# Fitting a nanobody to a helical face of a DUF2004 protein

A glutamate juts from a helix of the target, a DUF2004 domain-containing protein from Bacteroidota, and three consecutive CDR2 residues of the starting nanobody gathered around it.

Target sequence: MEKPDFKEIDIQKLKDYYNWKLNYGERIMKLDINFEIESTNQSELNQILEFINKIPEFDIQNQSYLESDFEQDASEVSDYLNFYLDELDESELAGIINLKNRKNSRNSLLMEKLNLIRVGIYPQHSYFGTFDYSIDINGEPCNQLLVVNINKDGTLYDITWES

Starting nanobody: QLQLVESGGGLVQPGGSLRLSCEASGFTVSSVGMGWYRQAPGKQRELVAFILKRGKLHYADSVKGRFTISRDNAKNTVYLQMNSLRPEDTAIYYCAALAVEGLRPKTYWGKGTPVTVSS

The predicted pose of the binder on its target:
């Protein structure tokens, strides 16, 4: 993963918002840091750095969280995927998943097409990191987001569907 | 009660091989995401290899092509085959399971098995 340039962050002149566009595998991922209170210290910045260095690891752990949610009766992941199965016609779906695959459900095939498009860091919130996942439709990320919120240590805070 | 027991660590020369085993009890290894992590002295614990419930594999760039994660459902065991070992692979290796307790995910860790790669 490409690393952001942290020299932009001046503790003496802290901004409320910092953002980068970074290479992440074969995609561009947005990374942002959000300071609700425009004050920080070196210890907090070090925690943010440690979190950023673990984004690839957290992304893998988040995929496991999404799998676990998918198996629940009341599933945000299932609701998100079913929305697209209902909204897209067969031609559009065929551009995303293999409709001839009889081994796996269409939901399961769509879940494999989720891409991480943004990570937001909120060091002064209840959760520490927000991971936005989306499915590409006609080569572009859709406006509907499957969002995994995690704590500083990577444990799950919640999963939400947002637009 | 969920438990993970690692074995197979030891002292090995550079270029050598080791196979780590993680035997699980209290759950089925195919029902959760499972992974191997390592921690070298003075460094943060890092992900080495991970297998999702559905079998998708993931590796850290530093071990790709040299290490292989696999699971044997009949023995309820996850393995890490480590080939072409280097001194920088020296660490304590931990098995982890991302299980669900109630409706919340919880990570369970083994006690670790030390691996030393040295001439």
């Amino acid at each position: 993963m490409e690393k952001p340039d942290f020299k932009e962050i001046d503790i003496q002149k802290l901004k409320d918002y910092y953002n980068w566009k970074l290479n992440y595998g074969e995609r561009i991922m947005k990374l942002d840091i959000n300071f609700e209170i425009e004050s920080t210290n070196q210890s907090e910045l070090n925690q943010i750095l440690e979190f950023i260095n673990k984004i690839p690891e957290f992304d893998i752990q988040n995929q496991s969280y999404l799998e676990s949610d998918f198996e629940q009766d009341a599933s945000e992941v299932s609701d998100y995927l079913n929305f697209y199965l209902d909204e897209l016609d067969e031609s559009e779906l065929a551009g995303i998943i293999n409709l001839k695959n009889r081994k796996n459900s269409r939901n399961s095939l769509l879940m494999e097409k989720l891409n991480l498009i943004r990570v937001g860091i909120y060091p002064q919130h209840s959760y520490f990191g927000t991971f936005d996942y989306s499915i590409d439709i006609n080569g572009e990320p859709c406006n509907q987001l499957l969002v995994v919120n995690i704590n500083k240590d990577g444990t799950l805070y919640d999963i939400t569907w947002e637009s | 009660q969920l438990q993970l027991v690692e074995s197979g660590g030891g002292l090995v020369q550079p270029g050598g091989s080791l196979r780590l085993s993680c035997e699980a009890s209290g759950f089925t290894v195919s029902s959760v995401g499972m992974g191997w992590y390592r921690q070298a002295p003075g460094k943060q614990r890092e992900l080495v290899a991970f297998i999702l419930k559905r079998g998708k594999l993931h590796y850290a760039d530093s071990v790709k092509g040299r290490f292989t994660i696999s699971r044997d459902n009949a023995k309820n065991t996850v393995y890490l085959q480590m080939n072409s070992l280097r001194p920088e692979d020296t660490a304590i290796y931990y098995c982890a399971a991302l299980a669900v307790e109630g409706l919340r995910p919880k990570t369970y860790w083994g006690k670790g098995t030390p691996v030393t790669v040295s001439s």

That glutamate is Glu67, with each chain numbered sequentially rather than by an antibody scheme. Its helix also carries Ile60, Gln63, Tyr65 and Phe70. Every substitution was made in the nanobody, and each candidate was compared with the working design, the best one so far. The structures and binding effects, however plausible, are computed predictions rather than measurements.

## The CDR2 tip and its surroundings

The first candidate, Lys53Phe in CDR2 with Leu98Gly in CDR3, scored far below the starting design. Lys53 had formed a salt bridge with target Glu71, and Leu98 had rested against target Gln61. Neither replacement could offer the same chemistry, but the candidate could not be placed reliably, leaving the cause uncertain.

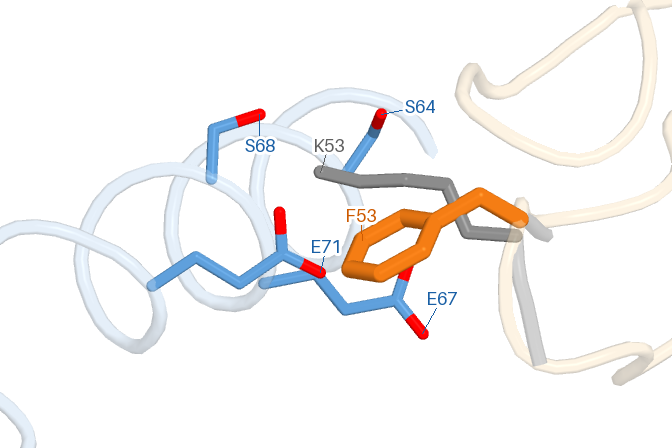
Lys53Phe is overlaid on the earlier pose, with the old side chain gray, the new one orange, and target residues including Glu67 and Glu71 blue. The close-ups each come from a single predicted structure, whose polar contacts are dashed; the description keeps to bonds found in a majority of the models.

With Arg54Leu in CDR2, predicted affinity increased greatly. Arginine had made a salt bridge with target Glu67 and a hydrogen bond to Ser108. In a shifted pose, leucine lay against target Glu67 and Phe70, hydrogen-bonding to the glutamate through its backbone. Binder Lys56 gained hydrogen bonds to target Gln63 and the Glu112 backbone, while framework bonds to target Glu57 and Gln61 disappeared. Nonpolar packing and the new seating apparently outweighed the losses. This became the working design.

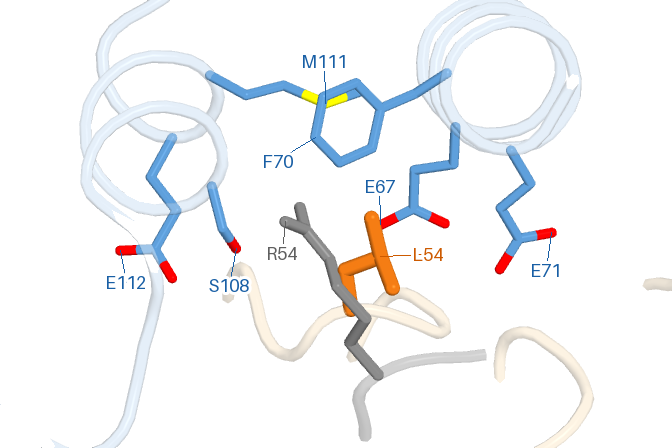
Arg54Leu is shown with target Glu67, Phe70, Ser108 and Met111.

Phe50Val and His58Asp in CDR2, together with Arg104Asp in CDR3, came out far behind in the prediction. The two rings had touched target Ile60, and the arginine had touched Thr155. No dependable pose emerged; less cover for Ile60 and added negative charge near an acidic surface may both have hurt.

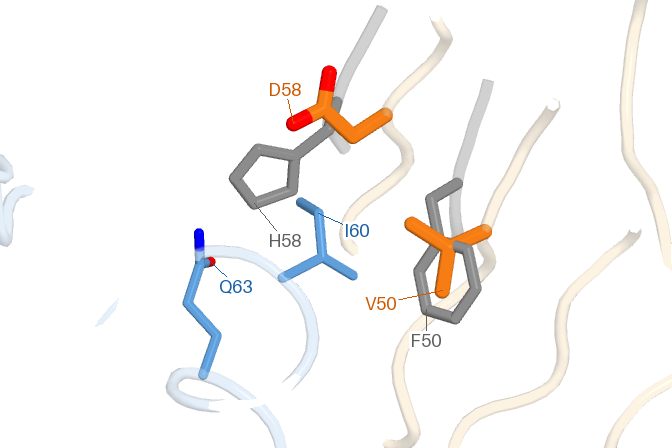
His58Asp and Phe50Val appear beside target Ile60 and Gln63.

Tried alone, Lys53Phe had a negative predicted effect. The backbone hydrogen bond to target Glu67 survived, and the ring lay across Glu67, Ser68 and Glu71, but the salt bridge to Glu71 was gone. The added packing seemingly could not repay the lost charge pair.

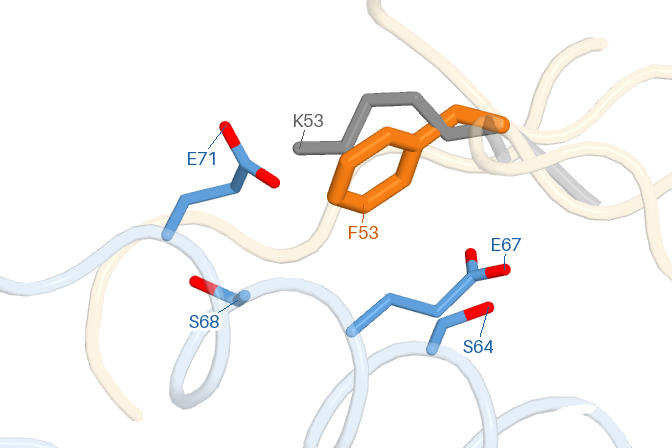
Lys53Phe is drawn with target Glu67, Ser68 and Glu71.

## The flanks of CDR2 and the reach of CDR3

Leu52Ile in CDR2 scored far below the working design. Leucine had touched target Gln63 and Glu67, whereas isoleucine kept only Glu67. The two are equal in size, so branching closer to the backbone probably spoiled the fit.

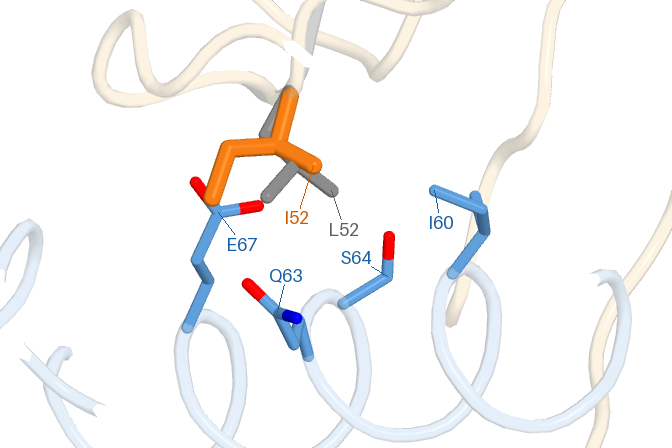
Leu52Ile is shown near target Gln63 and Glu67.

Predicted affinity decreased with Lys56Asn in CDR2. Lysine had hydrogen-bonded to target Gln63 and the backbones of Glu112 and Leu114. Asparagine merely rested on Glu112, presumably too short to bridge those acceptors.

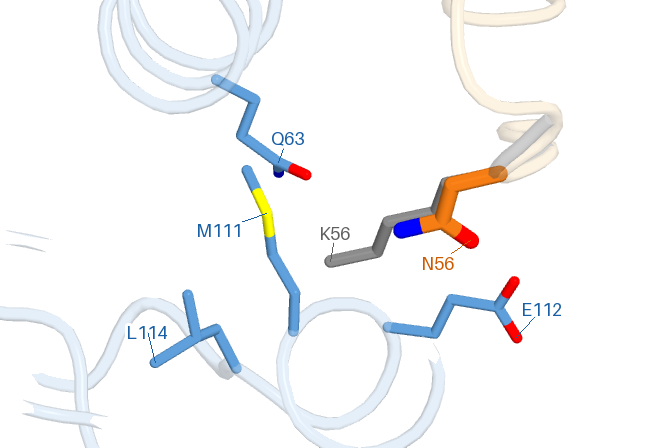
Lys56Asn appears with target Gln63, Glu112 and Leu114.

A candidate combining Leu52Glu with the CDR3 substitutions Val100Asn and Pro105Leu was expected to be a much weaker binder. On the target, Val100 had covered Ser64 and Tyr65, and Pro105 had met Gln61 and Thr155. Making two nonpolar contact residues polar may have been costly, though there was no trustworthy pose to confirm it.

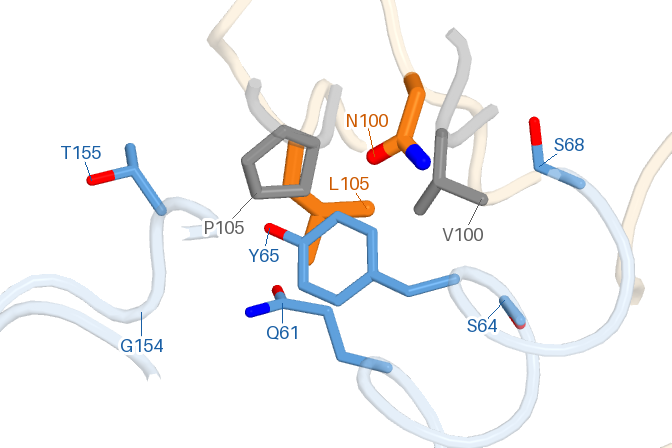
Pro105Leu and Val100Asn are overlaid on the earlier pose near target Gln61, Tyr65 and Thr155.

Gly55Lys and His58Leu, both in CDR2, came out behind in the prediction. Glycine had only grazed target Glu112, and lysine only grazed Glu67. Leucine hardly reached target Ile60, where histidine had sat snugly, so loss of the flat ring may have contributed.

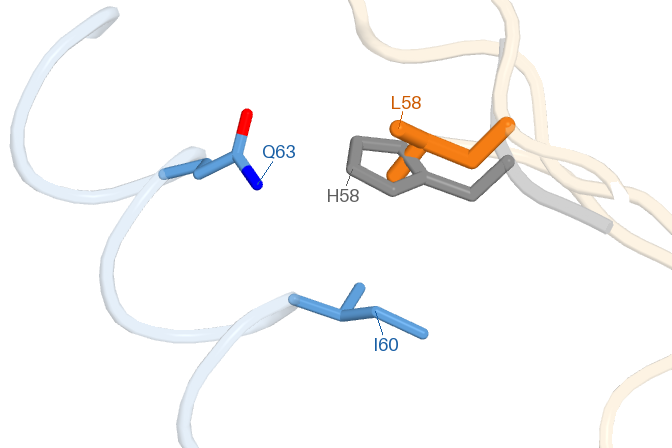
His58Leu is drawn beside target Ile60 and Gln63.

The predicted effect of Leu52Arg, Lys56Arg and Leu103Tyr was strongly negative. In CDR3, Leu103 had leaned on target Leu156, their backbones joined by a hydrogen bond. All three replacements were bulkier and might have crowded the interface, but the candidate's placement was too uncertain to tell.

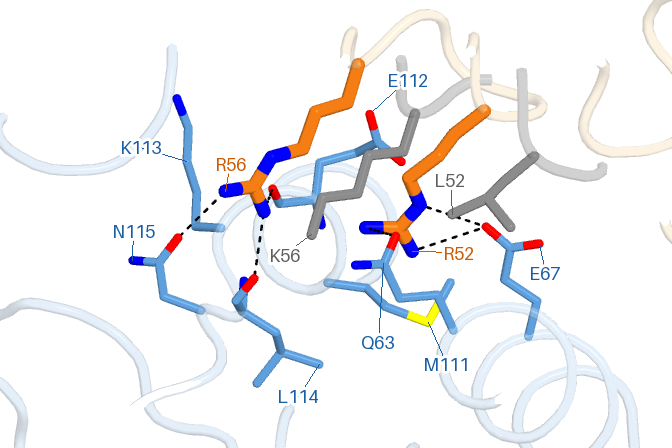
Lys56Arg and Leu52Arg are shown with target Gln63, Glu67, Glu112 and Leu114.

Lys56Asn, Gly102Ile and Leu103Trp together scored far below the working design. Asparagine kept the hydrogen bond to target Gln63 but lost those to the target backbone. In CDR3, glycine had brushed target Tyr65 and isoleucine found no lasting partner, while tryptophan preserved the contacts with target Leu156. Replacing a flexible glycine may also have strained the loop.

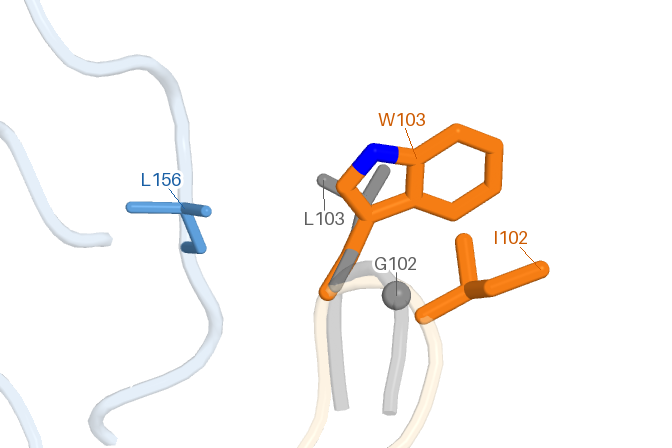
Leu103Trp and Gly102Ile appear with target Leu156.

Predicted affinity decreased sharply with Leu52Asn, His58Tyr and Pro105His. The original residues had lain along the target helix from Ile60 to Glu67, with the proline also reaching Thr155. Without a credible new pose, the loss could not be traced to any one substitution.

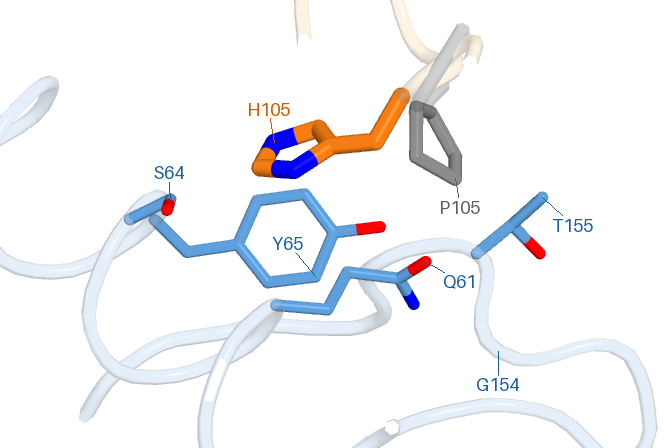
Pro105His is overlaid on the earlier pose near target Gln61, Tyr65 and Thr155.

Leu54Lys with Leu103Met came out far behind in the prediction. Lysine kept the backbone bond to target Glu67 but no longer packed there or on Phe70, and methionine left target Leu156. The nanobody shifted, gaining framework hydrogen bonds while its Lys56 let go of target Gln63. Both leucines may have helped hold the earlier pose.

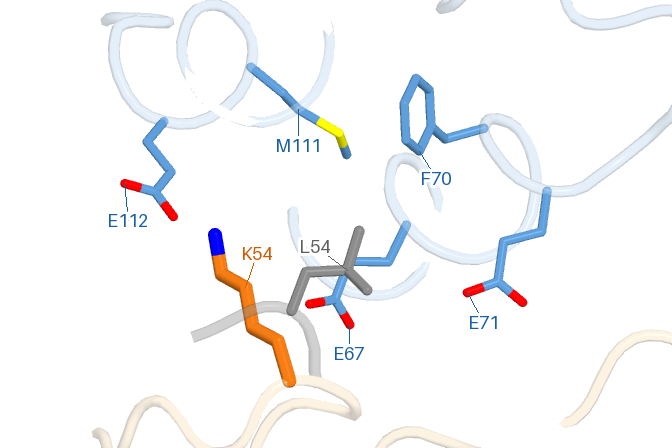
Leu54Lys is drawn with target Glu67, Phe70 and Met111.

Leu52Asp, Leu98Phe and Arg104Glu were expected to make a much weaker binder. The pose moved: aspartate hydrogen-bonded to target Gln63 but left Glu67, phenylalanine traded target Gln61 for Glu57, and glutamate lost target Thr155. Binder Lys53 switched its salt bridge from target Glu71 to Glu67. Repulsion between the new carboxylates and the acidic target could have contributed.

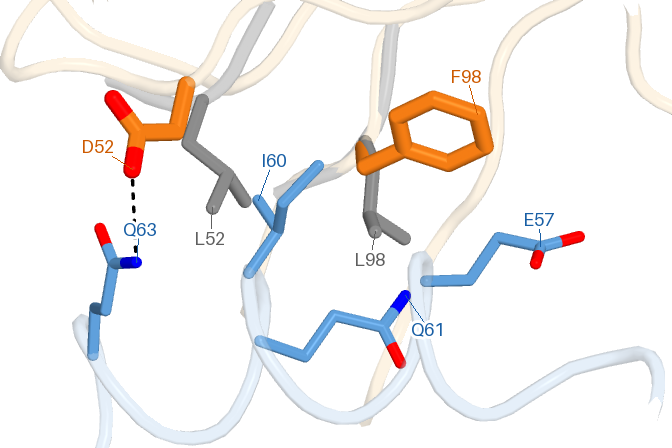
Leu98Phe and Leu52Asp appear near target Glu57, Ile60, Gln61 and Gln63, with the old binder overlaid on the new pose.

## Along the target helix

His58Phe with Val100Ile scored above the working design and replaced it. Phenylalanine kept target Ile60 and added Gln63, while isoleucine extended valine's contacts with target Ser64 and Tyr65 to Ser68. Binder Arg104 also gained a salt bridge with target Asp153. Slightly larger nonpolar groups seemed to fill the space better, although neither substitution was tested alone.

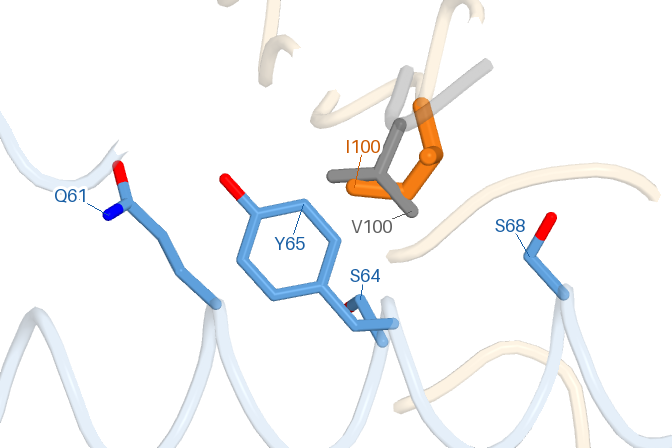
Val100Ile is shown against target Ser64, Tyr65 and Ser68.

For Leu54Asp with Ile100Tyr, the predicted effect was strongly negative. No reliable pose was found. Aspartate would bring negative charge to where leucine had met target Glu67 and Phe70, and tyrosine may have been too large for isoleucine's place on the helix.

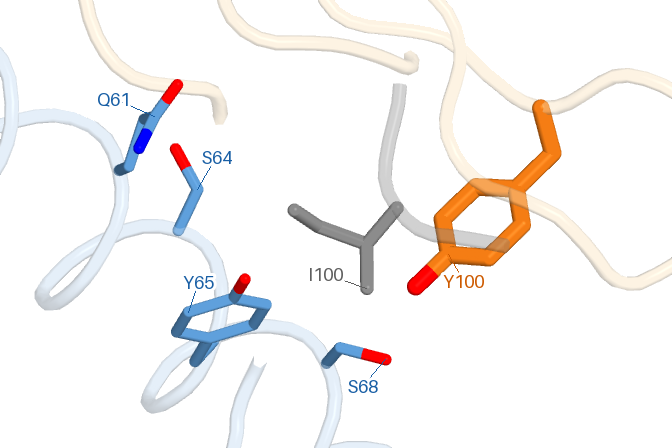
Ile100Tyr is overlaid on the earlier pose beside target Ser64, Tyr65 and Ser68.

Predicted affinity increased with Val32His in CDR1, Leu52Phe and Leu103Val, and all three were carried forward. Phe52 retained target Gln63 and Glu67 and also reached Ile60. Val103 kept its backbone bonds to target Tyr65 and Leu156, and binder position 32 made no persistent contact before or after. Framework Lys64 met target Glu26, while the salt bridge to target Asp153 was lost. The ring's wider coverage is a plausible explanation, but it was not isolated.

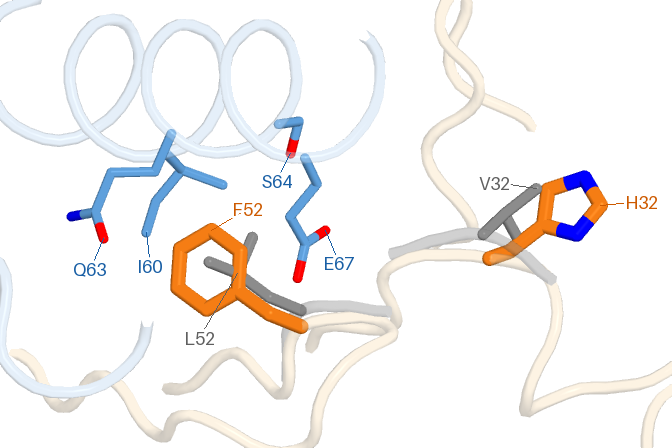
Leu52Phe and Val32His are drawn with target Ile60, Gln63 and Glu67.

Phe50Ile came out far behind in the prediction. Both side chains touched target Ile60, so that contact alone did not explain the drop. Elsewhere, binder Phe52 lost target Glu67 and binder Leu98 lost target Gln61, suggesting that the Phe50 ring had supported the surrounding interface.

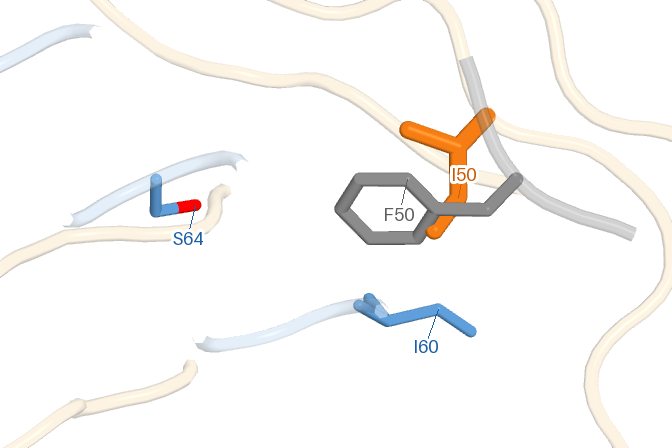
Phe50Ile appears beside target Ile60 and Ser64.

Phe50Met with Ile100Val scored far below the working design. Methionine scarcely reached target Ile60, and valine gave up target Ser68. Binder Phe52 again slipped off target Glu67, and binder Lys56 lost its hydrogen bond to target Gln63. This fitted a supporting role for Phe50, though the shorter valine may have shared the cost.

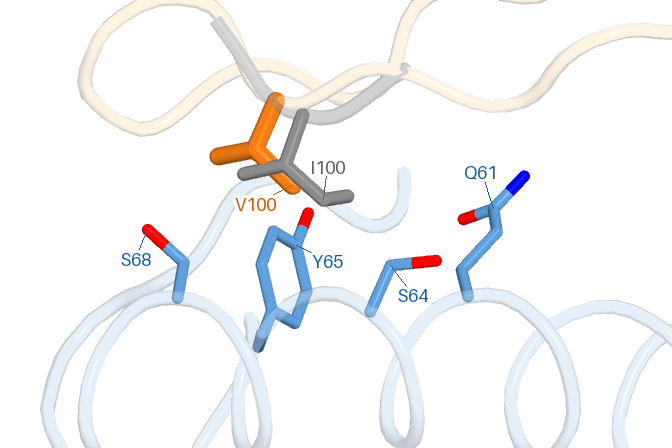
Ile100Val is shown with target Ser64, Tyr65 and Ser68.

## The whole interface

The best design carried Val32His, Leu52Phe, Arg54Leu, His58Phe, Val100Ile and Leu103Val. Its interface was modelled with confidence, and it was expected to be a much stronger binder than the starting nanobody.

Final sequence: QLQLVESGGGLVQPGGSLRLSCEASGFTVSSHGMGWYRQAPGKQRELVAFIFKLGKLFYADSVKGRFTISRDNAKNTVYLQMNSLRPEDTAIYYCAALAIEGVRPKTYWGKGTPVTVSS

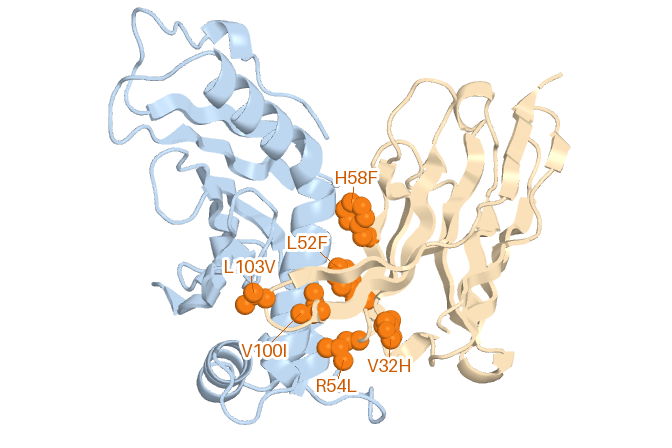
The final complex shows the target in pale blue and the binder in pale orange, with side chains that differ from the start as orange spheres.

Against this target, the predictions favor a nonpolar CDR2 surface edged with lysines. Binder Phe50, Phe52 and Phe58 surround target Ile60, with the clearest evidence for the ring at 50, and binder Leu54 covers target Glu67, Phe70 and Met111. Binder Lys53 supplies a charge partner for target Glu71, and binder Lys56 the reach to bond with target Gln63 and nearby backbone. In CDR3, combined substitutions point to moderate aliphatic side chains: Ile100 against the target helix, and Val103 pairing backbones with target Leu156.

The predictions disfavor isoleucine at binder position 50 or 52, a charged residue at 54, and loss of either lysine. Added acidic residues and large aromatics in CDR3 also look best avoided, although they were tried only alongside other changes.